Side-chain changes in a nanobody modelled against a Flavobacteriaceae sigma factor

The binder, a 126-residue nanobody, covered a helical surface of a Sigma-70 family RNA polymerase sigma factor from Flavobacteriaceae, where acidic and polar side chains bordered a hydrophobic patch. All structures and effects on binding were computed, and none was measured. Numbering runs sequentially along each chain rather than following an antibody scheme.

Target sequence: MSREKSLLEQIQSGDQRVIEEVYILYKKDFVAYASRFSVNDEDVVDIYQDSIIVLYENIISGKLVSLTSSLKTYLFAIGKYKIYNSLKIKATTKERFSDYEFLFKEDNEEDFLLKEENIEKVQKGYQGLGTRCQEVLKMFYYENLSIEEIKNRLNYTSKDVVKSQKSRCIKQLKEIVLKLR

Starting nanobody: QVQLVESGGGLVQAGGSLRLSCAASGRPFILYAMGWFRQAQGKEREFVATIKNFDKRTYYTNSVKGRFTISRDDATNTVYLQMNSLKPEDTAIYYCAALYRRRSGSLSDPDIYDYWGQGTQVTVSS

Backbone model:
């Protein structure tokens, strides 16, 4: 959408107040997006504010020169990474709960792909994935569907098959991203 | 690079009022949470108040609640500390601080703040 490209260009040209427009534009959607995670409301707002700051820094430092996806998608990728880190810290500073077990099982490969410095490369590498991998990763990471929902939408026989497919797709994506350097 | 410049300190009688100002320059002011800390002679720097960016939530140490008000003017890139009903124990050097990217730890912890002013002396006589 040309509005999002215009906002990016305005920030790049030094219009510092535009970042407040971006903040207002996506706050409601981010709070709704974050509702499926076990993060309290005040922490969600703080994470969103921090994500806006990271977005601004990536724009002014030149790490984000152009969008391969929407500005919203890029911002939410930053925010999802910060939500995951908040949940991992919560699990490690308190007695572990089964609700957080998935974070520890995915630390090495997913952690790499969710890092803010890799977001643009991940978006580029995504385009190099096969169609099924694109569908699975899009549904899981951008549409925020559960493993069960993905199983039903793509007619997989079990949740374990979906998890295995996702793991293979993440590994392929990491390999592509590493080659972009 | 962020620069913070405090002003408005001075000598005041107990029960009086002062308004401290802190002008910020460098990165967009809307991106900073802004705080005030103070350091009395022989003591460690202690938290006074913080005002968050964007939504302007405010936080105060208990000893100043009801007497001090932190505010910010995003149009002039300035944070204020209105200090009323001043007591001799409020005597200290008051420092403006900015928090840009750090959310871990308490807002009362000076170690999480990224940038500091040079300080302004407030002296409250009895």
């Amino acid at each position: 959408m040309s509005r999002e490209k215009s906002l990016l260009e305005q920030i790049q040209s030094g219009d510092q107040r535009v970042i407040e427009e971006v903040y207002i534009l996506y706050k409601k959607d981010f709070v709704a997006y974050a509702s499926r995670f076990s993060v309290n409301d005040e922490d969600v707002v703080d994470i969103y504010q921090d994500s806006i700051i990271v977005l601004y820094e990536n724009i002014i430092s030149g790490k984000l020169v152009s969008l391969t996806s929407s500005l919203k998608t890029y911002l939410f990728a930053i925010g999802k990474y910060k939500i995951y880190n908040s949940l991992k810290i919560k699990a490690t500073t308190k007695e572990r709960f089964s609700d957080y077990e998935f974070l520890f099982k995915e630390d090495n490969e997913e952690d790499f792909l969710l890092k803010e410095e890799n977001i643009e490369k991940v978006q580029k590498g995504y385009q190099g994935l096969g169609t099924r991998c694109q569908e699975v990763l899009k549904m899981f990471y951008y549409e925020n569907l559960s493993i069960e929902e993905i199983k039903n939408r793509l007619n997989y026989t079990s949740k374990d098959v979906v998890k295995s497919q996702k793991s293979r797709c993440i590994k392929q994506l990491k390999e592509i991203v590493l080659k972009l350097r | 690079q962020v620069q913070l410049v405090e002003s408005g300190g001075g000598l005041v009688q107990a029960g009086g009022s002062l308004r401290l100002s802190c002008a910020a320059s460098g990165r967009p002011f809307i991106l900073y949470a802004m705080g005030w800390f103070r350091q009395a002679q022989g003591k460690e720097r202690e938290f006074v108040a913080t005002i968050k960016n964007f939504d302007k939530r405010t936080y105060y140490t208990n000893s100043v609640k009801g007497r001090f008000t932190i505010s910010r003017d995003d149009a002039t890139n300035t944070v204020y500390l209105q200090m009323n009903s001043l007591k001799p124990e409020d005597t200290a050097i008051y420092y403006c601080a900015a928090l840009y990217r750090r959310r871990s730890g308490s807002l009362s912890d000076p170690d999480i703040y990224d940038y500091w002013g040079q300080g302004t002396q407030v002296t409250v006589s009895s």

Each mutant was made from, and compared with, the best design so far, called the baseline.

Next to the baseline, L31M/F54Q/R103F was predicted to bind worse. Binder L31 in CDR1 had packed against target I19, I53 and Y56, and F54 in CDR2 against target Y23, Q49 and I52; R103 had no steady contact. The mutant could not be placed reliably, perhaps because polar glutamine was a poor substitute for an aromatic ring.

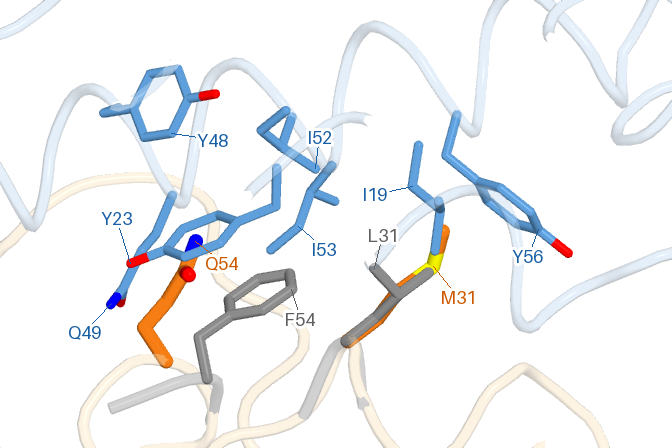
F54Q and L31M on the earlier pose near target I19, Y23, I52 and Y56, with old side chains gray, new ones orange and target residues blue. Here and below, any dashes link polar atoms that lie close in one sampled model; the discussion ignores those that don't recur across predictions.

The predicted outcome for P28Y/R57L was a wash. In CDR1, tyrosine kept proline's packing on target Y56, reached I60 and made a backbone hydrogen bond with Q16. In CDR2, leucine gave up arginine's salt bridges to target E42 and D46. New bridges from binder R102 to target D46 and binder D55 to target K27 may have compensated.

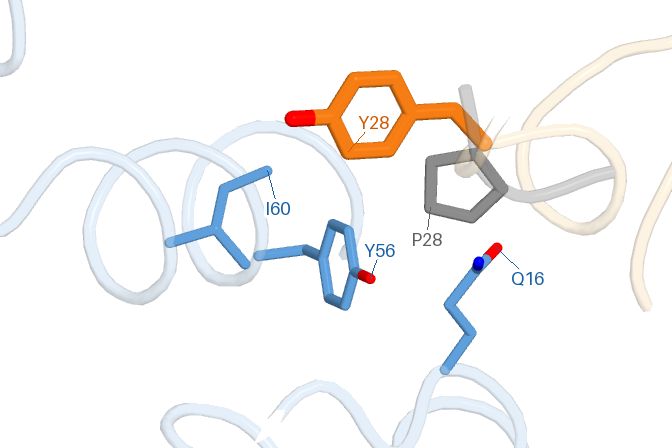
P28Y near target Q16, Y56 and I60, with the old binder laid onto the new pose.

With F54L/D55T/Y100F, the binder's hold was expected to loosen. The changes removed the ring at 54, the carboxylate that hydrogen-bonded to target Q49, and the hydroxyl of CDR3 Y100, a residue that had hydrogen-bonded to target E57. No dependable pose emerged to separate their effects.

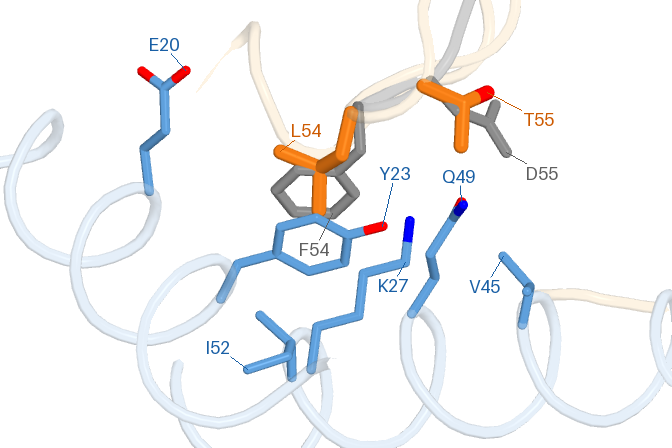
F54L and D55T near target Y23, Q49 and I52.

D55N/R101N left the modelled hold looser. Binder D55 had hydrogen-bonded to target Q49, and R101 in CDR3 had formed a salt bridge with target E57. Removing either charge could have mattered, but the mutant's pose was too uncertain to tell.

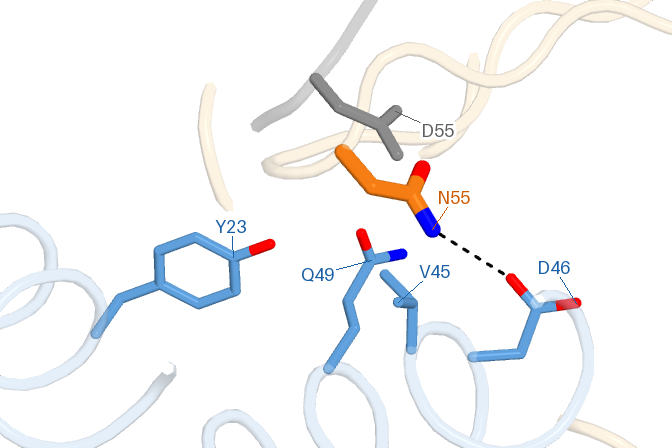
D55N near target Y23, D46 and Q49.

R27V/L31F was predicted to bind about as well as the baseline. Valine lost the CDR1 salt bridge to target E57, while phenylalanine packed against the same target I19, I53 and Y56 as leucine. This patch apparently had room for a larger hydrophobic group.

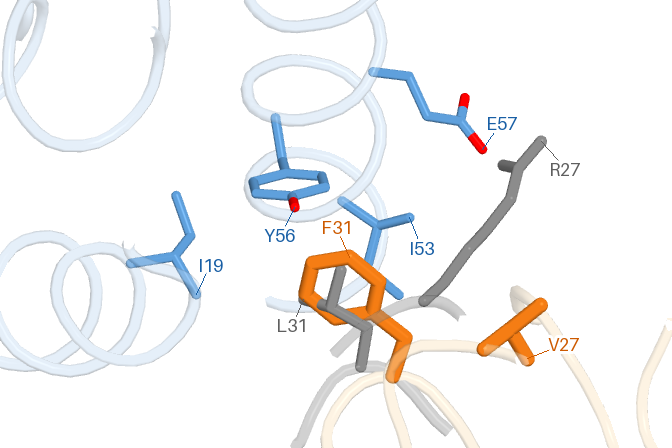
L31F and R27V near target I19, I53, Y56 and E57.

The computed outcome for P28T/N53R was a gain, and both changes were carried forward. Threonine stayed against target Y56 and made a backbone hydrogen bond with Q16, plausibly because it has the amide hydrogen that proline lacks. In CDR2, N53 had only grazed the target, whereas arginine packed on target I53 and made a backbone hydrogen bond with Q49. Binder R27, I30 and R102 also gained contacts with target Q16, R17 and D46, respectively.

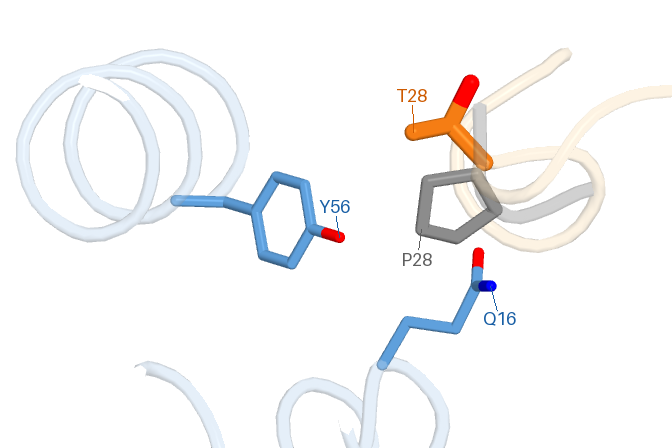
P28T near target Q16 and Y56.

With R53S/I112A, the hold was predicted to loosen. Serine kept the backbone bond with target Q49 but lost the packing on target I53, and binder R27 and T28 lost their bonds with target Q16. Position 112 made no steady contact in either form, so shortening residue 53 seemed the likelier cause.

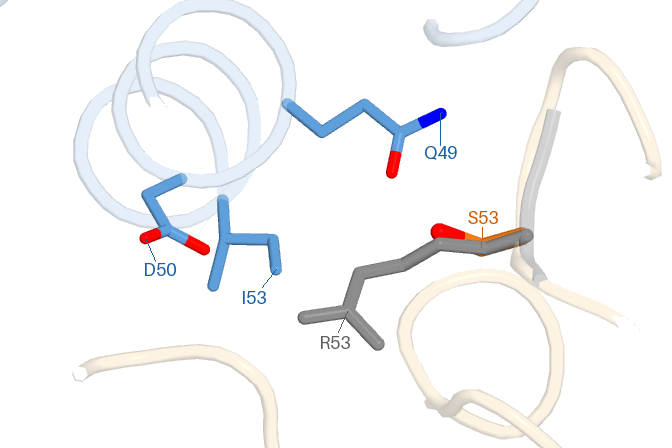
R53S near target Q49, D50 and I53.

R27L/F29L left the predicted hold about as it was. Neither CDR1 leucine made a steady contact, so R27's backbone bond and F29's marginal contact with target Q16 disappeared. Binder T28 still engaged Q16, which may have been enough.

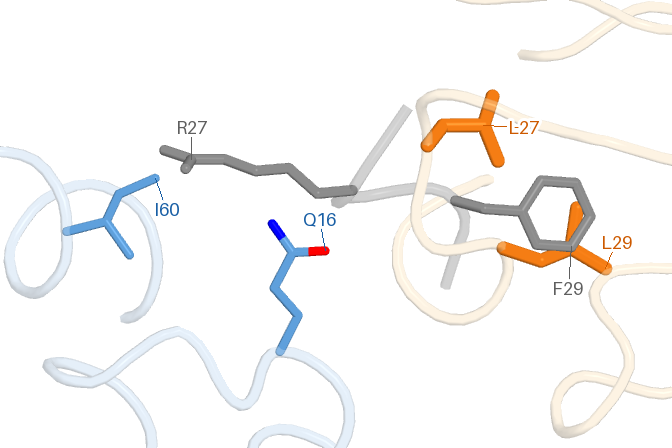
R27L and F29L near target Q16 and I60.

Next to the baseline, F54V/Y59G was predicted to bind far worse, and it had no reliable pose. Binder F54 had spanned target E20, Y23, Q49 and I52, a surface probably too broad for valine. Glycine also removed the CDR2 side chain that had hydrogen-bonded to target E42.

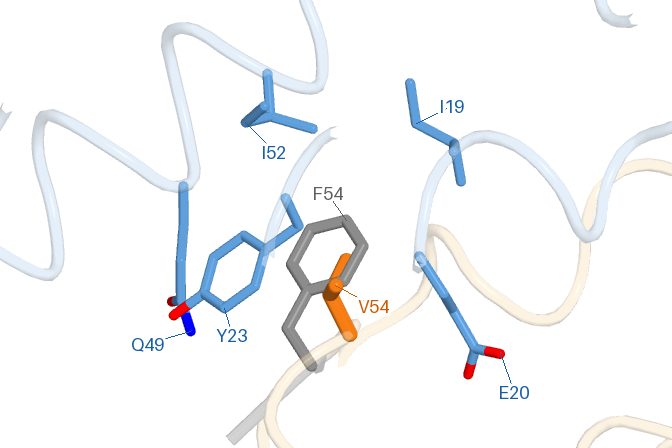
F54V near target E20, Y23, Q49 and I52.

The modelled outcome for R27W/I30Y/R57H was a loss. Tyrosine at 30 kept the packing on target R17, added E20 and hydrogen-bonded to the backbone of Q16 and R17, but tryptophan found no steady partner. Histidine, shorter than arginine and mostly uncharged, lost the bridges to target E42 and D46 and the packing on V45. These losses, with bonds lost by binder T28 and Y59, apparently outweighed the additions.

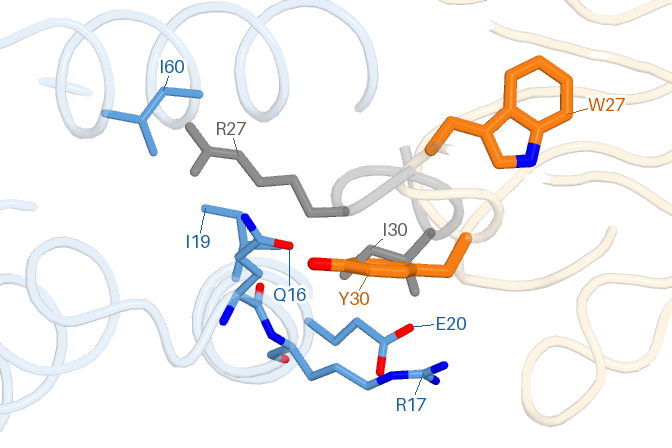
I30Y and R27W near target Q16, R17 and E20.

With Y59I/G105P/I112A, the hold was expected to tighten, and this mutant became the baseline. The contacts did not explain the gain: isoleucine lost the hydrogen bond to target E42, and CDR3 positions 105 and 112 had no steady contact before or after. Proline may have stiffened the loop, but its effect was not isolated.

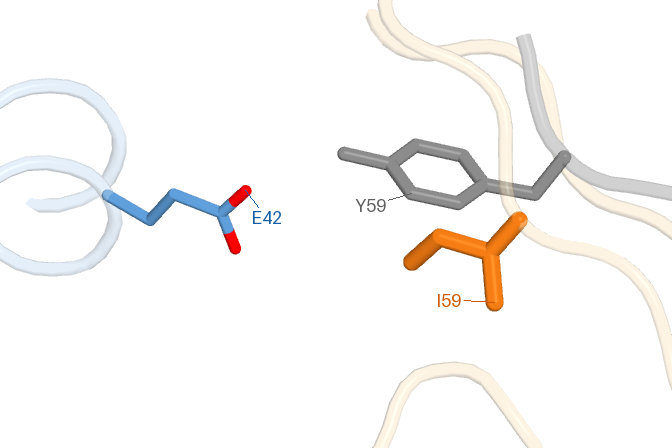
Y59I near target E42.

K52Q/F54W/R101F left the computed hold essentially unchanged. In CDR2, glutamine replaced lysine's salt bridge to target D46 with a hydrogen bond. Tryptophan kept the packing of F54 and extended it to target E20 and I53, while F101 packed on target I53 and E57, where arginine had by then made little contact. The added packing may have offset lost salt bridges, including that of binder R53 to target D50.

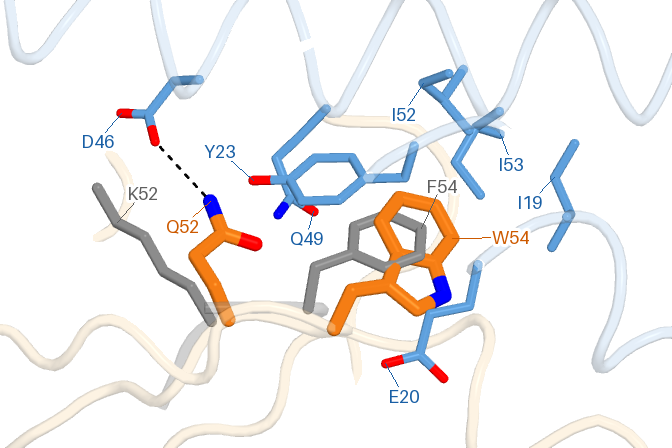
F54W and K52Q near target Y23, D46, Q49 and I52.

Next to the baseline, T28H/F29M was predicted to bind better, and both changes were kept. Histidine retained threonine's backbone bond and packing with target Q16 and also reached R17, while position 29 still had no steady contact. Binder L31 shifted from target I53 to Q16, and F54 gained target I19, suggesting a closer fit to that helix.

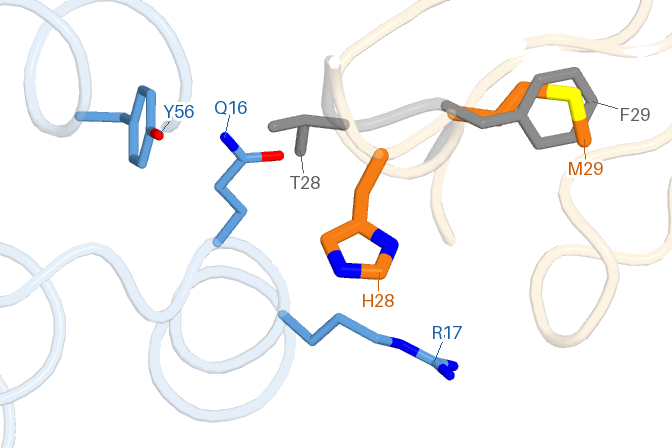
T28H and F29M near target Q16, R17 and Y56.

The predicted outcome for I30Y/L31I was a large loss. Binder I30 had packed on target E20, and L31 on target Q16 and Y56, but the mutant could not be positioned with confidence. Tyrosine at 30 had formed contacts in an earlier mutant, so isoleucine's branching near the backbone at 31 was a plausible, unproven cause.

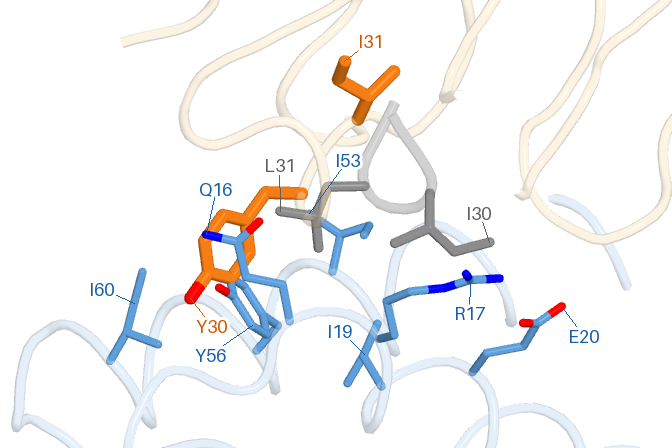
I30Y and L31I on the earlier pose near target Q16, E20 and Y56.

With R57I/Y100F, the hold was predicted to loosen. Isoleucine lost the packing on target V45 and the bridge to D46. Phenylalanine still packed on target I53 and E57 but had no hydroxyl to bond with E57. Binder D55 turned from target Q49 toward Y23 and K27, evidently without making up the difference.

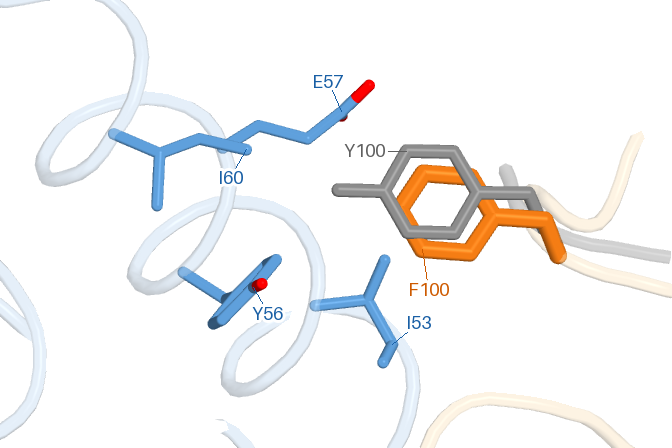
Y100F near target I53 and E57.

K52E/F54L/Y100H left the modelled hold far looser. Glutamate abolished the salt bridge to target D46 and probably repelled that acid. Leucine kept most of the ring's contacts but lost target Q49, and histidine kept the hydrogen bond to target E57 without tyrosine's packing. Binder H28 also moved from target Q16 and R17 to Y56 and I60.

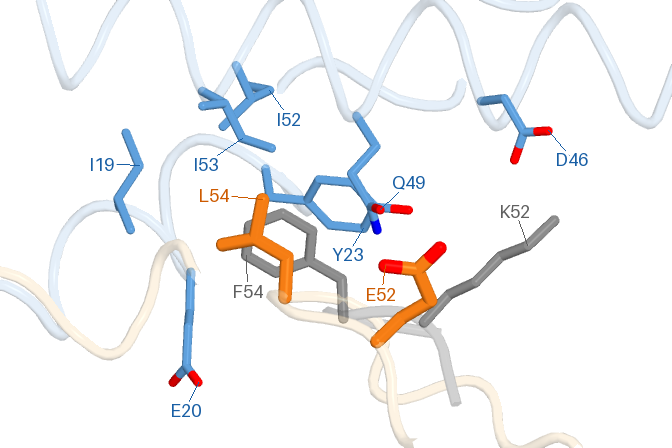
F54L and K52E near target Y23, D46, Q49 and I52.

Next to the baseline, H28Y/I30K/R57H was predicted to bind worse. Tyrosine and lysine added a hydrogen bond and a salt bridge, respectively, to target E20. However, the backbone bond with target Q16 was lost, histidine at 57 held neither target V45 nor D46, and binder F54 lost target I19 and E20. The new polar contacts apparently did not cover these costs.

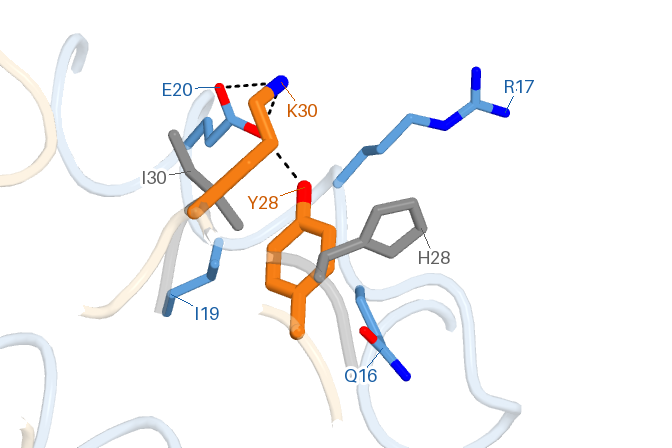
H28Y and I30K near target Q16, R17 and E20.

The best design overall therefore carried P28H/F29M/N53R/Y59I/G105P/I112A. It had a confidently modelled interface and was predicted to bind far better than the starting nanobody.

Final nanobody: QVQLVESGGGLVQAGGSLRLSCAASGRHMILYAMGWFRQAQGKEREFVATIKRFDKRTIYTNSVKGRFTISRDDATNTVYLQMNSLKPEDTAIYYCAALYRRRSPSLSDPDAYDYWGQGTQVTVSS

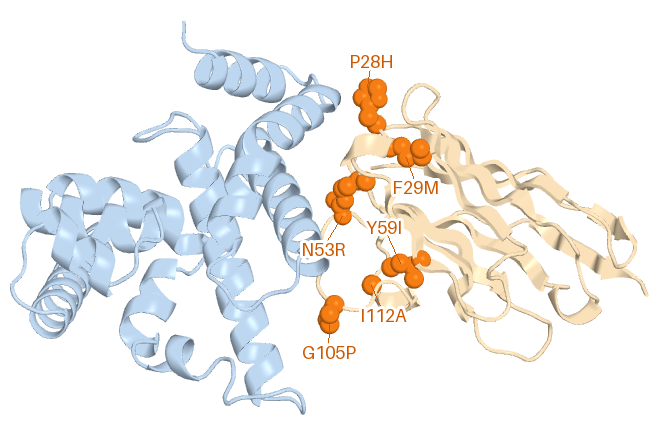
The final complex, with the target pale blue, the binder pale orange and side chains that differ from the start as orange spheres.

Because changes always came in groups, preferences at single positions remained inferences. The predictions favored a large aromatic side chain at binder 54, lying over target I19, E20, Y23, Q49 and I52, and tyrosine at 100, which both packed on target I53 and hydrogen-bonded to E57. In CDR1, they favored histidine at 28 against target Q16 and R17, isoleucine at 30 against E20, and leucine at 31 against Y56, with phenylalanine tolerated there in the starting design.

Along the acidic helix, the favored binder residues were long and basic: K52 and R57 at target D46, R102 at D50, and R53 lying against I53. Binder D55 supplied a hydrogen bond to target Q49. Binder R27, F29, Y59 and R101 appeared replaceable, although R101 ended in a salt bridge with target E116. The predictions argued against smaller or polar residues at 54, an acid at 52, serine at 53, isoleucine at 31 and replacing Y100. Removing R57 broke even only once, when new contacts formed elsewhere.